The target is an exonuclease domain-containing protein from a viral metagenome, possibly just one domain of it: MKVAPRNRIMFFDVETTGLLPHRNENITLQATTVHKFPHILQLSFILFNMVTKRVETHGDFYIKPPPGITVPKIVTEMTGITKELCDSKGVAIEQAMTAFYGAYMNCDTVVSHNLYFDKKMIEVEQFRHNELFALRCPGLLNMFNPVYDDLYKINNFCTMQASIDLCNIEVPRKDGKGTYKKFPKLEELYEHLFSAKPNNLHNSIVDTLVGLRCYLKVRHNIDITDCEFEYLMTSYL

The starting binder is a nanobody: QVQLVESGGGLVQAGGSLRLSCAASGFTFSVVTMAWYRQAPGKEREWVAAILPAGDITKYADSVKGRFTISRDNAKNTVYLQMNSLKPEDTAVYYCYVYLGTQYWGQGTQVTVSA

Computed backbone of the complex, before any changes:
């Protein structure tokens, strides 16, 4: 199969009911362990055309959680997301995931700040809802599959990993012997690049807009001037 | 539980054939991409072949193209690797593979091709 370049990137971000299990707990994603993983509450993405330098499409979806799933108070305090918000404005998860899949298949590079987390959360929902997705939109079950991505020429990029040396934030080691460079928070990367603090972080559409601006500067030295992008930034920030 | 169980390995003379099978369970087999990898002694695990969900699109590593055929039976949740015109350099442990939020590997089946 021959795949022509799409010349687009997709930046995405999620908000969730909690953190992933700690890597040292050695928990593999299985039917018996999936309940230990959080749920996506908000999924946002922007498809950006690298040739025209324009935003082509975007999505910002609150997701109705399954029955019995609550939004912890700490998550609401950080993000403003409540169960009531998700119940009233949320869509079915397959609707959001189908829209995300459309953008995914139209890009050459999928980008997030801390991609490990956001990618894993997509994969958790693929596993959790595999029968529903198989019925409604089976293609989305193949997103982030390395063999599938290689066949469709889709790459991944993490702005957090790529910016460690650029931000150069040193933190003392806990054993007191030297320092290490920390993973920069999105706001730290943004402030480093633009000498300003972004507002309203921990809302996935805001994080997606801020992150896209960072990505274009860090990876491509592009200063985005697209009017749709500026409209979205003004609307949400 | 996601499980992949390979079978069909063995000892065969150069020029011979083997058919590997991988029985899959614990996920919706018919809608995910499946693959075979192999690992020769002292070498890194390498990709061999992949097959898309409908079975209509296949891809092969250059070293096996024209000699190996990947196929699937979605009713039996099974992926196959038909290996023809085997060479001593095909000697390896062959692994069935699926990616569903993480990498899942079978236990592997040994293929040994004697000169």
């Amino acid at each position: 199969m021959k795949v022509a370049p799409r010349n687009r990137i997709m930046f995405f971000d999620v908000e969730t009911t909690g953190l992933l299990p700690h890597r040292n707990e050695n928990i593999t994603l299985q039917a018996t362990t999936v309940h230990k993983f959080p749920h996506i509450l908000q999924l946002s993405f922007i498809l950006f055309n690298m040739v025209t330098k324009r935003v082509e499409t975007h999505g910002d979806f609150y997701i109705k959680p399954p029955p019995g799933i609550t939004v912890p108070k700490i998550v609401t305090e950080m993000t403003g997301i409540t169960k009531e918000l998700c119940d009233s404005k949320g869509v079915a998860i397959e609707q959001a995931m189908t829209a995300f899949y459309g953008a995914y298949m139209n890009c050459d590079t999928v980008v997030s700040h801390n991609l490990y987390f956001d990618k894993k959360m997509i994969e958790v929902e693929q596993f959790r809802h595999n029968e529903l997705f198989a019925l409604r939109c089976p293609g989305l079950l193949n997103m982030f599959n390395p063999v599938y991505d290689d066949l469709y020429k889709i790459n991944n990029f993490c702005t957090m990993q790529a910016s460690i040396d650029l931000c150069n934030i040193e933190v003392p080691r806990k054993d007191g012997k030297g320092t290490y460079k920390k993973f920069p928070k999105l706001e730290e990367l943004y402030e480093h690049l633009f000498s300003a603090k972004p507002n309203n972080l921990h809302n996935s559409i805001v994080d997606t807009l801020v992150g896209l601006r960072c990505y274009l500067k860090v990876r491509h030295n592009i200063d985005i001037t697209d009017c749709e992008f500026e409209y979205l930034m003004t609307s949400y920030l | 539980q996601v499980q992949l169980v390979e079978s069909g390995g063995g000892l065969v003379q150069a020029g011979g054939s083997l058919r590997l099978s991988c029985a899959a369970s614990g996920f919706t087999f018919s809608v995910v991409t499946m693959a075979w990898y192999r690992q020769a002694p002292g070498k890194e695990r390498e990709w061999v072949a992949a097959i898309l969900p409908a079975g209509d699109i296949t891809k092969y590593a250059d070293s096996v193209k024209g000699r190996f055929t990947i196929s699937r039976d979605n009713a039996k949740n099974t992926v196959y690797l038909q290996m023809n015109s085997l060479k001593p350099e095909d000697t390896a442990v062959y692994y069935c593979y699926v990616y569903l939020g993480t990498q899942y590997w079978g236990q592997g089946t040994q293929v040994t091709v004697s000169a």

All structures here, and every gain, loss or tie, are computed estimates rather than measurements. Numbering runs sequentially along each chain, not by an antibody scheme.

The nanobody sits on a largely helical surface. Its CDR1 loop runs from target Asn130 to Val147, CDR2 meets Tyr148, Asp150 and Leu151, and CDR3 reaches Glu123 and the stretch from Phe144 to Val147. Each candidate is made from, and compared with, the best design so far, called the template. All substitutions are in the binder.

Problem: Binder Val31 rests against target Ala134, Pro138 and Leu141, and both its backbone and binder Thr33 hydrogen-bond to target Asn142. Would V31Y/T33Y strengthen the grip?

Solution: No, the predicted grip is far weaker. No reliable pose emerges, so the new contacts are unknown. Two aromatic rings may crowd a surface that fitted small side chains.

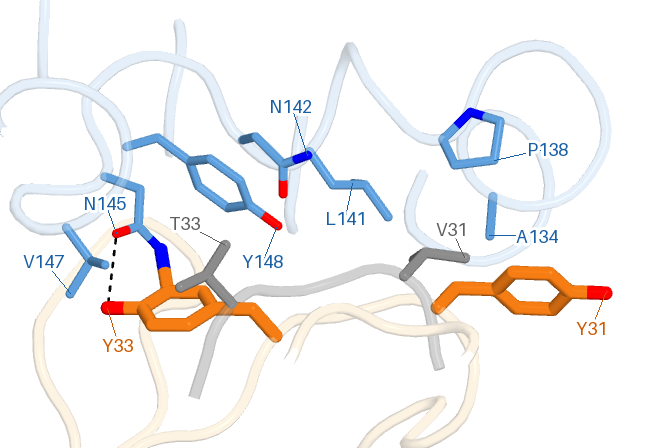
V31Y/T33Y near target Pro138, Asn142 and Val147, with old side chains gray, new ones orange and target residues blue. Only one of the repeated predictions is pictured each time, with dashes for its possible hydrogen bonds; only those that persist from model to model count as bonds in the text.

Problem: Binder Ala35 lies against target Val147, which binder Ala50 only grazes. Does the A35W/A50H candidate hold on as well as the template?

Solution: No, it is predicted to hold on much less well, and its placement is uncertain. There is probably too little room around target Val147 for one or both rings.

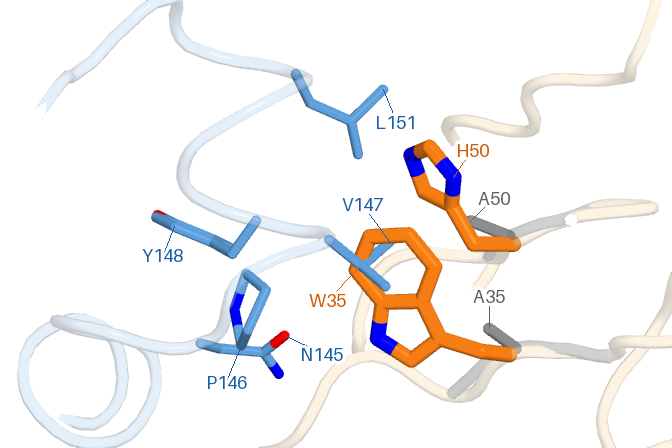
A35W/A50H, overlaid on the template's pose, beside target Val147 and Leu151.

Problem: Binder Tyr99 hydrogen-bonds to target Glu123 and covers Phe144, Asn145 and Pro146, while binder Leu100 brushes target Leu29 and Phe127. Does Y99T/L100V undermine what the template does well?

Solution: Yes, it undermines predicted binding and leaves no dependable pose. Threonine may be too short to span the tyrosine's patch, though the valine could also contribute.

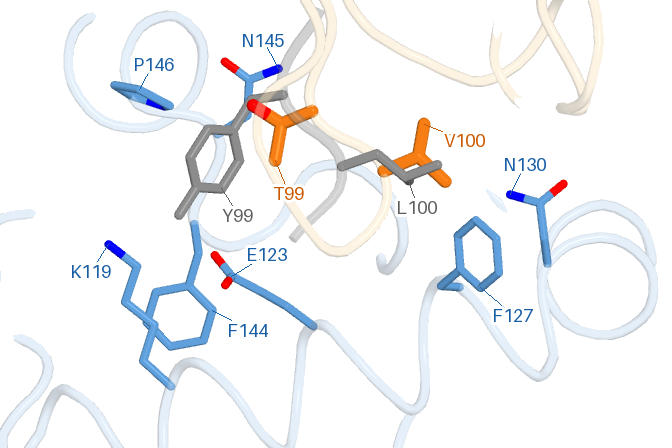
Y99T/L100V with target Glu123, Phe127, Asn145 and Pro146.

Problem: Binder Val32 lightly touches target Leu141 and Asn142, and binder Leu52 leans on target Tyr148 and Leu151. Would V32Q/L52H tighten the grip?

Solution: No, the computed grip weakens. Without a trustworthy pose, contacts cannot explain why. The more polar side chains might disturb packing within the binder or against the target.

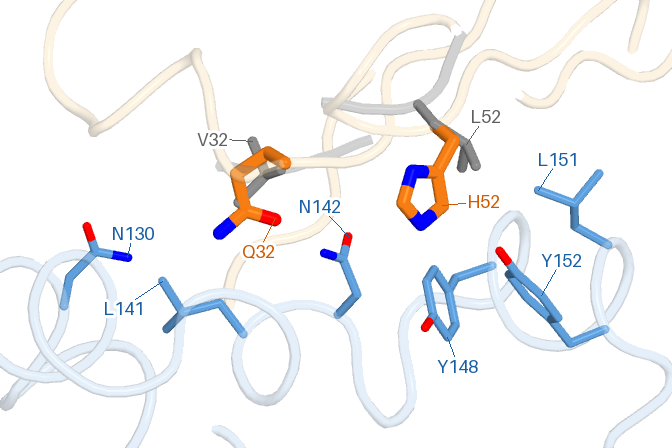
V32Q/L52H with target Leu141, Asn142, Tyr148 and Leu151.

Problem: A35I/L100P replaces the binder's alanine on target Val147 and its leucine near target Phe127. Does this candidate hold on as well as before?

Solution: No, its modelled hold is far poorer, with no clear placement. Isoleucine may overfill the alanine's space, or proline may distort CDR3.

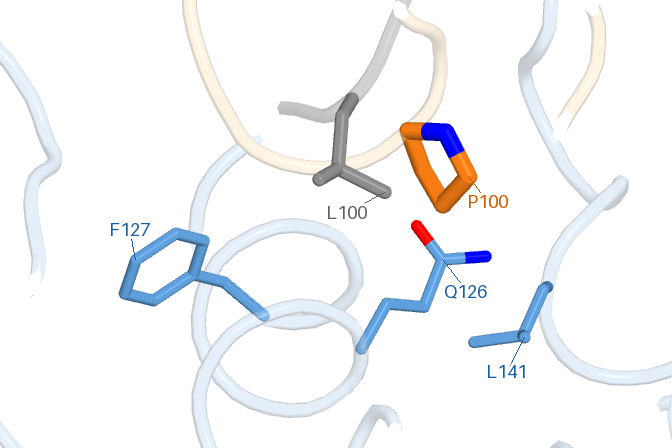
L100P near target Gln126, Phe127 and Leu141.

Problem: Binder Val31 sits on the nonpolar patch around target Pro138, and binder Leu100 skims target Leu29 and Phe127. Does V31I/L100D undermine the template?

Solution: Yes, predicted binding falls sharply, and the pose is unresolved. A charged aspartate among nonpolar neighbours is a plausible cause, but its effect cannot be separated from the isoleucine's.

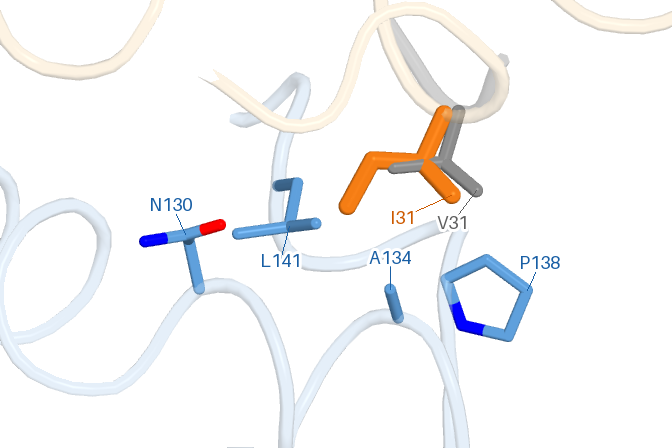
V31I, overlaid on the template's pose, beside target Ala134, Pro138 and Leu141.

Problem: Binder Phe27 makes no lasting target contact, whereas binder Tyr99 bridges target Glu123 and the stretch from Phe144 to Pro146. Would F27Y/Y99M strengthen the grip?

Solution: Yes, it strengthens predicted binding and becomes the template. Binder Tyr27 also lacks a steady partner, and Met99 lies against target Glu123 and Asn145 without the hydrogen bond. Elsewhere, binder Ala50 and Leu52 gain contact with target Val147 and Tyr152, respectively, while binder Gln1 and Tyr97 lose contacts. Flexible methionine may let the interface settle differently.

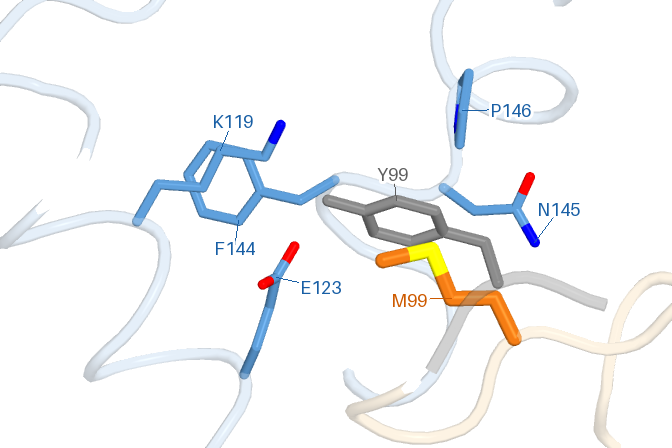
Y99M with target Glu123, Phe144, Asn145 and Pro146.

Problem: Binder Val31 now touches target Ala134 and Pro138 and has a backbone hydrogen bond to Asn142, which binder Pro53 just reaches. Does the V31P/P53Y candidate hold on as well as before?

Solution: Yes, about as well by prediction, so the template stays. Binder Pro31 covers target Ala134, Pro138 and Leu141 but lacks the hydrogen bond, and binder Tyr53 meets target Pro138. Contacts elsewhere come and go, and the gains and losses apparently cancel.

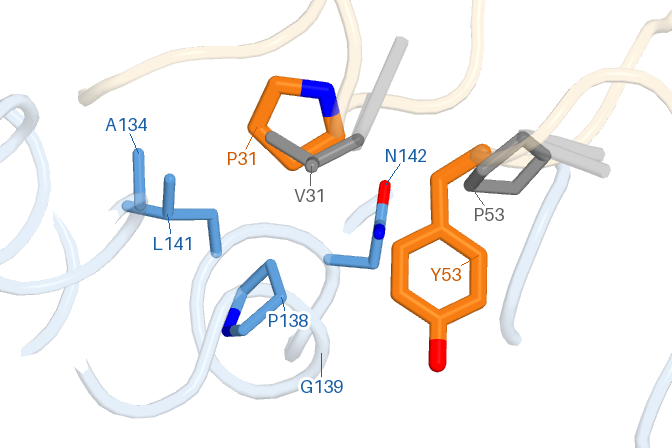
V31P/P53Y with target Ala134, Pro138, Leu141 and Asn142.

Problem: Binder Thr28 touches target Ala134, while binder Thr33 hydrogen-bonds to target Asn142 and presses on Val147. Does T28M/T33S undermine this arrangement?

Solution: Yes, computed binding is far worse. Binder Met28 still touches target Ala134, and binder Ser33 keeps the hydrogen bonds but loses target Val147. This suggests that threonine's methyl group supplies valuable packing, although Met28 may share the blame.

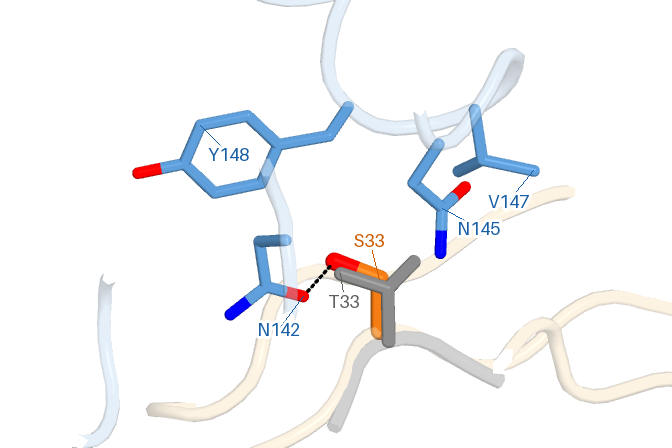
T33S with target Asn142, Asn145, Val147 and Tyr148.

Problem: Binder Met99 lies against target Glu123 and Asn145. Would the reversal M99Y strengthen the grip?

Solution: No, the predicted grip weakens. Binder Tyr99 recovers its hydrogen bond to target Glu123 and its contacts with Phe144 and Pro146, while binder Leu100 trades target Leu141 for Phe127. This single substitution shows that methionine is favored in this template, a preference the contacts do not readily explain.

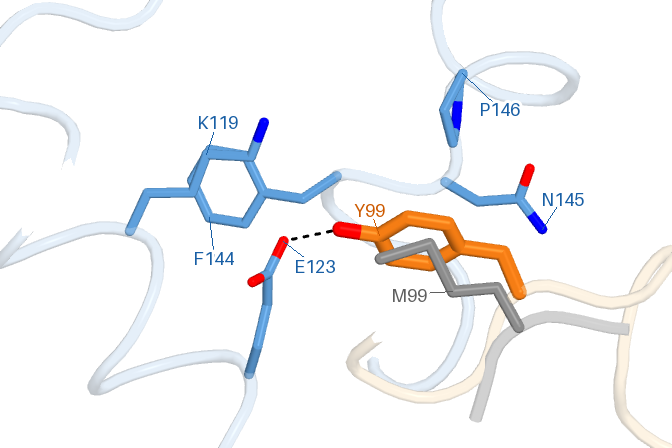
M99Y with target Glu123, Phe144, Asn145 and Pro146.

Problem: Binder Thr33 hydrogen-bonds to target Asn142 through backbone and side chain, and also touches Val147. Does the T33P candidate hold on as well as before?

Solution: Yes, and it is predicted to hold on better, making it the template. Binder Pro33 nestles against target Asn145, Val147 and Tyr148. Binder positions 31 and 33 both lose their hydrogen bonds to target Asn142, while binder Val2 and Gly101 gain backbone bonds to target Gln30 and Lys120. Together with the serine and tyrosine candidates, this suggests that compact packing matters more here than bonding to Asn142. Proline may also stiffen the loop.

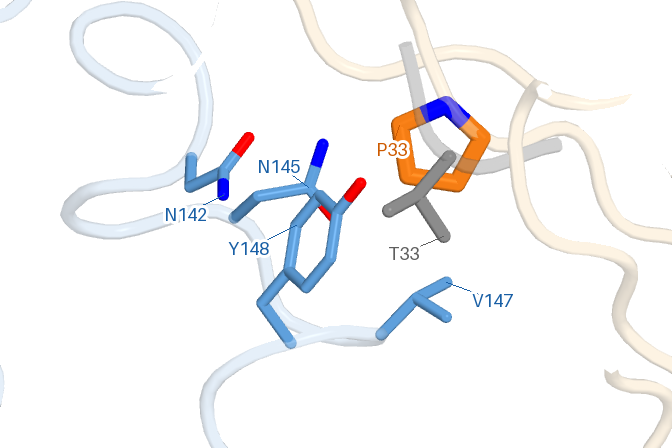
T33P with target Asn142, Asn145, Val147 and Tyr148.

Problem: Binder Leu52 now rests only on target Tyr148, and binder Met99 on target Glu123, Asn145 and Pro146. Does L52N/M99Y undermine what the template does well?

Solution: No, it builds on it, with a large predicted gain, and becomes the template. The pose shifts, and binder Asn52 both touches and hydrogen-bonds to target Tyr152. Binder Tyr99 hydrogen-bonds to target Glu123 and adds a backbone bond to Asn145. CDR1 draws away from target Ala134, while binder Val31 regains its bond to target Asn142. Since tyrosine lost to methionine earlier, its value probably depends on Asn52, Pro33 or the shifted pose, or else Asn52 carries the gain.

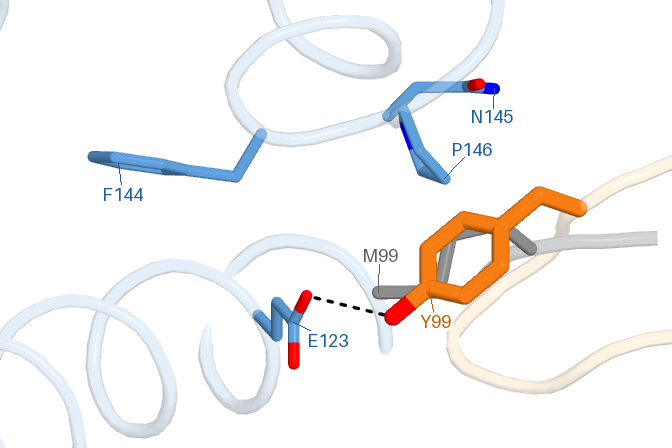
M99Y beside target Glu123, Asn145 and Pro146.

Problem: Binder Thr28 scarcely reaches target Ala134, and binder Ala50 sits against target Leu151. Would T28Y/A50V strengthen the grip?

Solution: No, the modelled grip weakens. Binder Tyr28 reaches target Glu131 and Ala134, and binder Val50 touches both target Val147 and Leu151, but binder Ala35 loses Val147. The added bulk may prop apart a close fit.

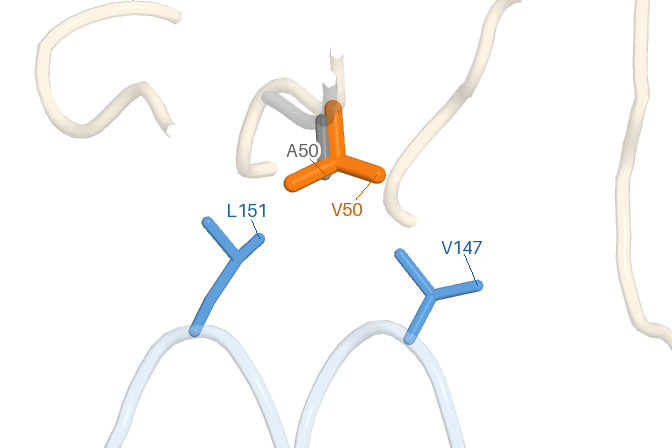
A50V with target Val147 and Leu151.

Problem: Binder Val31 touches target Pro138 and bonds to Asn142, while binder Tyr99 bonds to target Glu123 and Asn145 and covers Pro146. Does the V31L/Y99F candidate hold on as well as before?

Solution: No, it is expected to hold on less well. Binder Leu31 keeps the valine's contacts, and Phe99 keeps all of the tyrosine's except the bond to target Glu123. The missing hydroxyl is the likely cost in this pose, though the larger leucine may also matter.

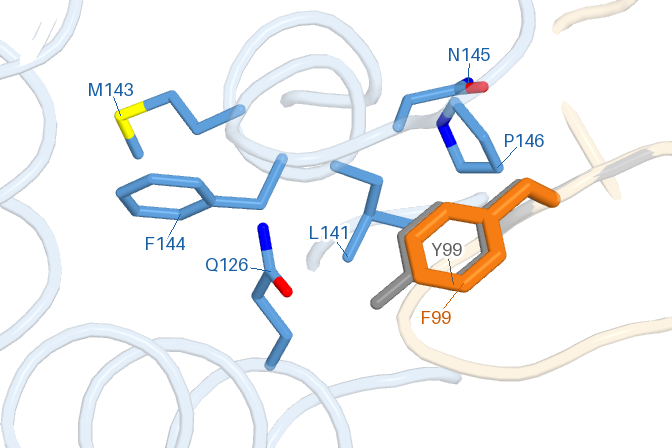
Y99F with target Phe144, Asn145 and Pro146, the template overlaid on the new pose.

The best design carries F27Y/T33P/L52N, with the original Tyr99 restored, and is predicted to bind far better than the start, through a confidently modelled interface: QVQLVESGGGLVQAGGSLRLSCAASGYTFSVVPMAWYRQAPGKEREWVAAINPAGDITKYADSVKGRFTISRDNAKNTVYLQMNSLKPEDTAVYYCYVYLGTQYWGQGTQVTVSA

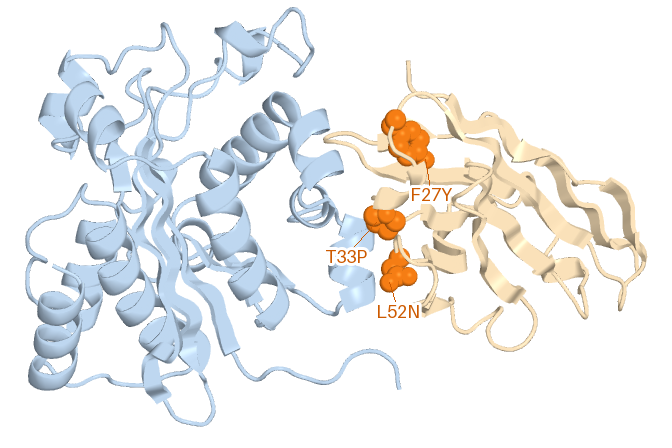
The final complex, with the target pale blue, the binder pale orange and side chains that differ from the start as orange spheres.

The predictions favor a binder that fits closely along target Asn145 to Tyr152. At binder position 33 they prefer compact proline against target Asn145, Val147 and Tyr148. Small alanines at binder positions 35 and 50 suit target Val147 and Leu151, supported by the binder's aromatic Tyr97 and nonpolar Pro53 and Ile57. A modest nonpolar side chain at binder position 31 suits target Pro138.

Around this packing, they favor well-placed polar partners: binder Asn52 for target Tyr152, binder Lys59 for target Asp150 and, alongside Pro33 and Asn52, binder Tyr99 for target Glu123.

They argue against added bulk at binder positions 28, 31, 35 and 50, serine or tyrosine at 33, threonine or phenylalanine at 99, and proline or aspartate at 100. Those warnings all come from paired substitutions, so none is established for one position alone.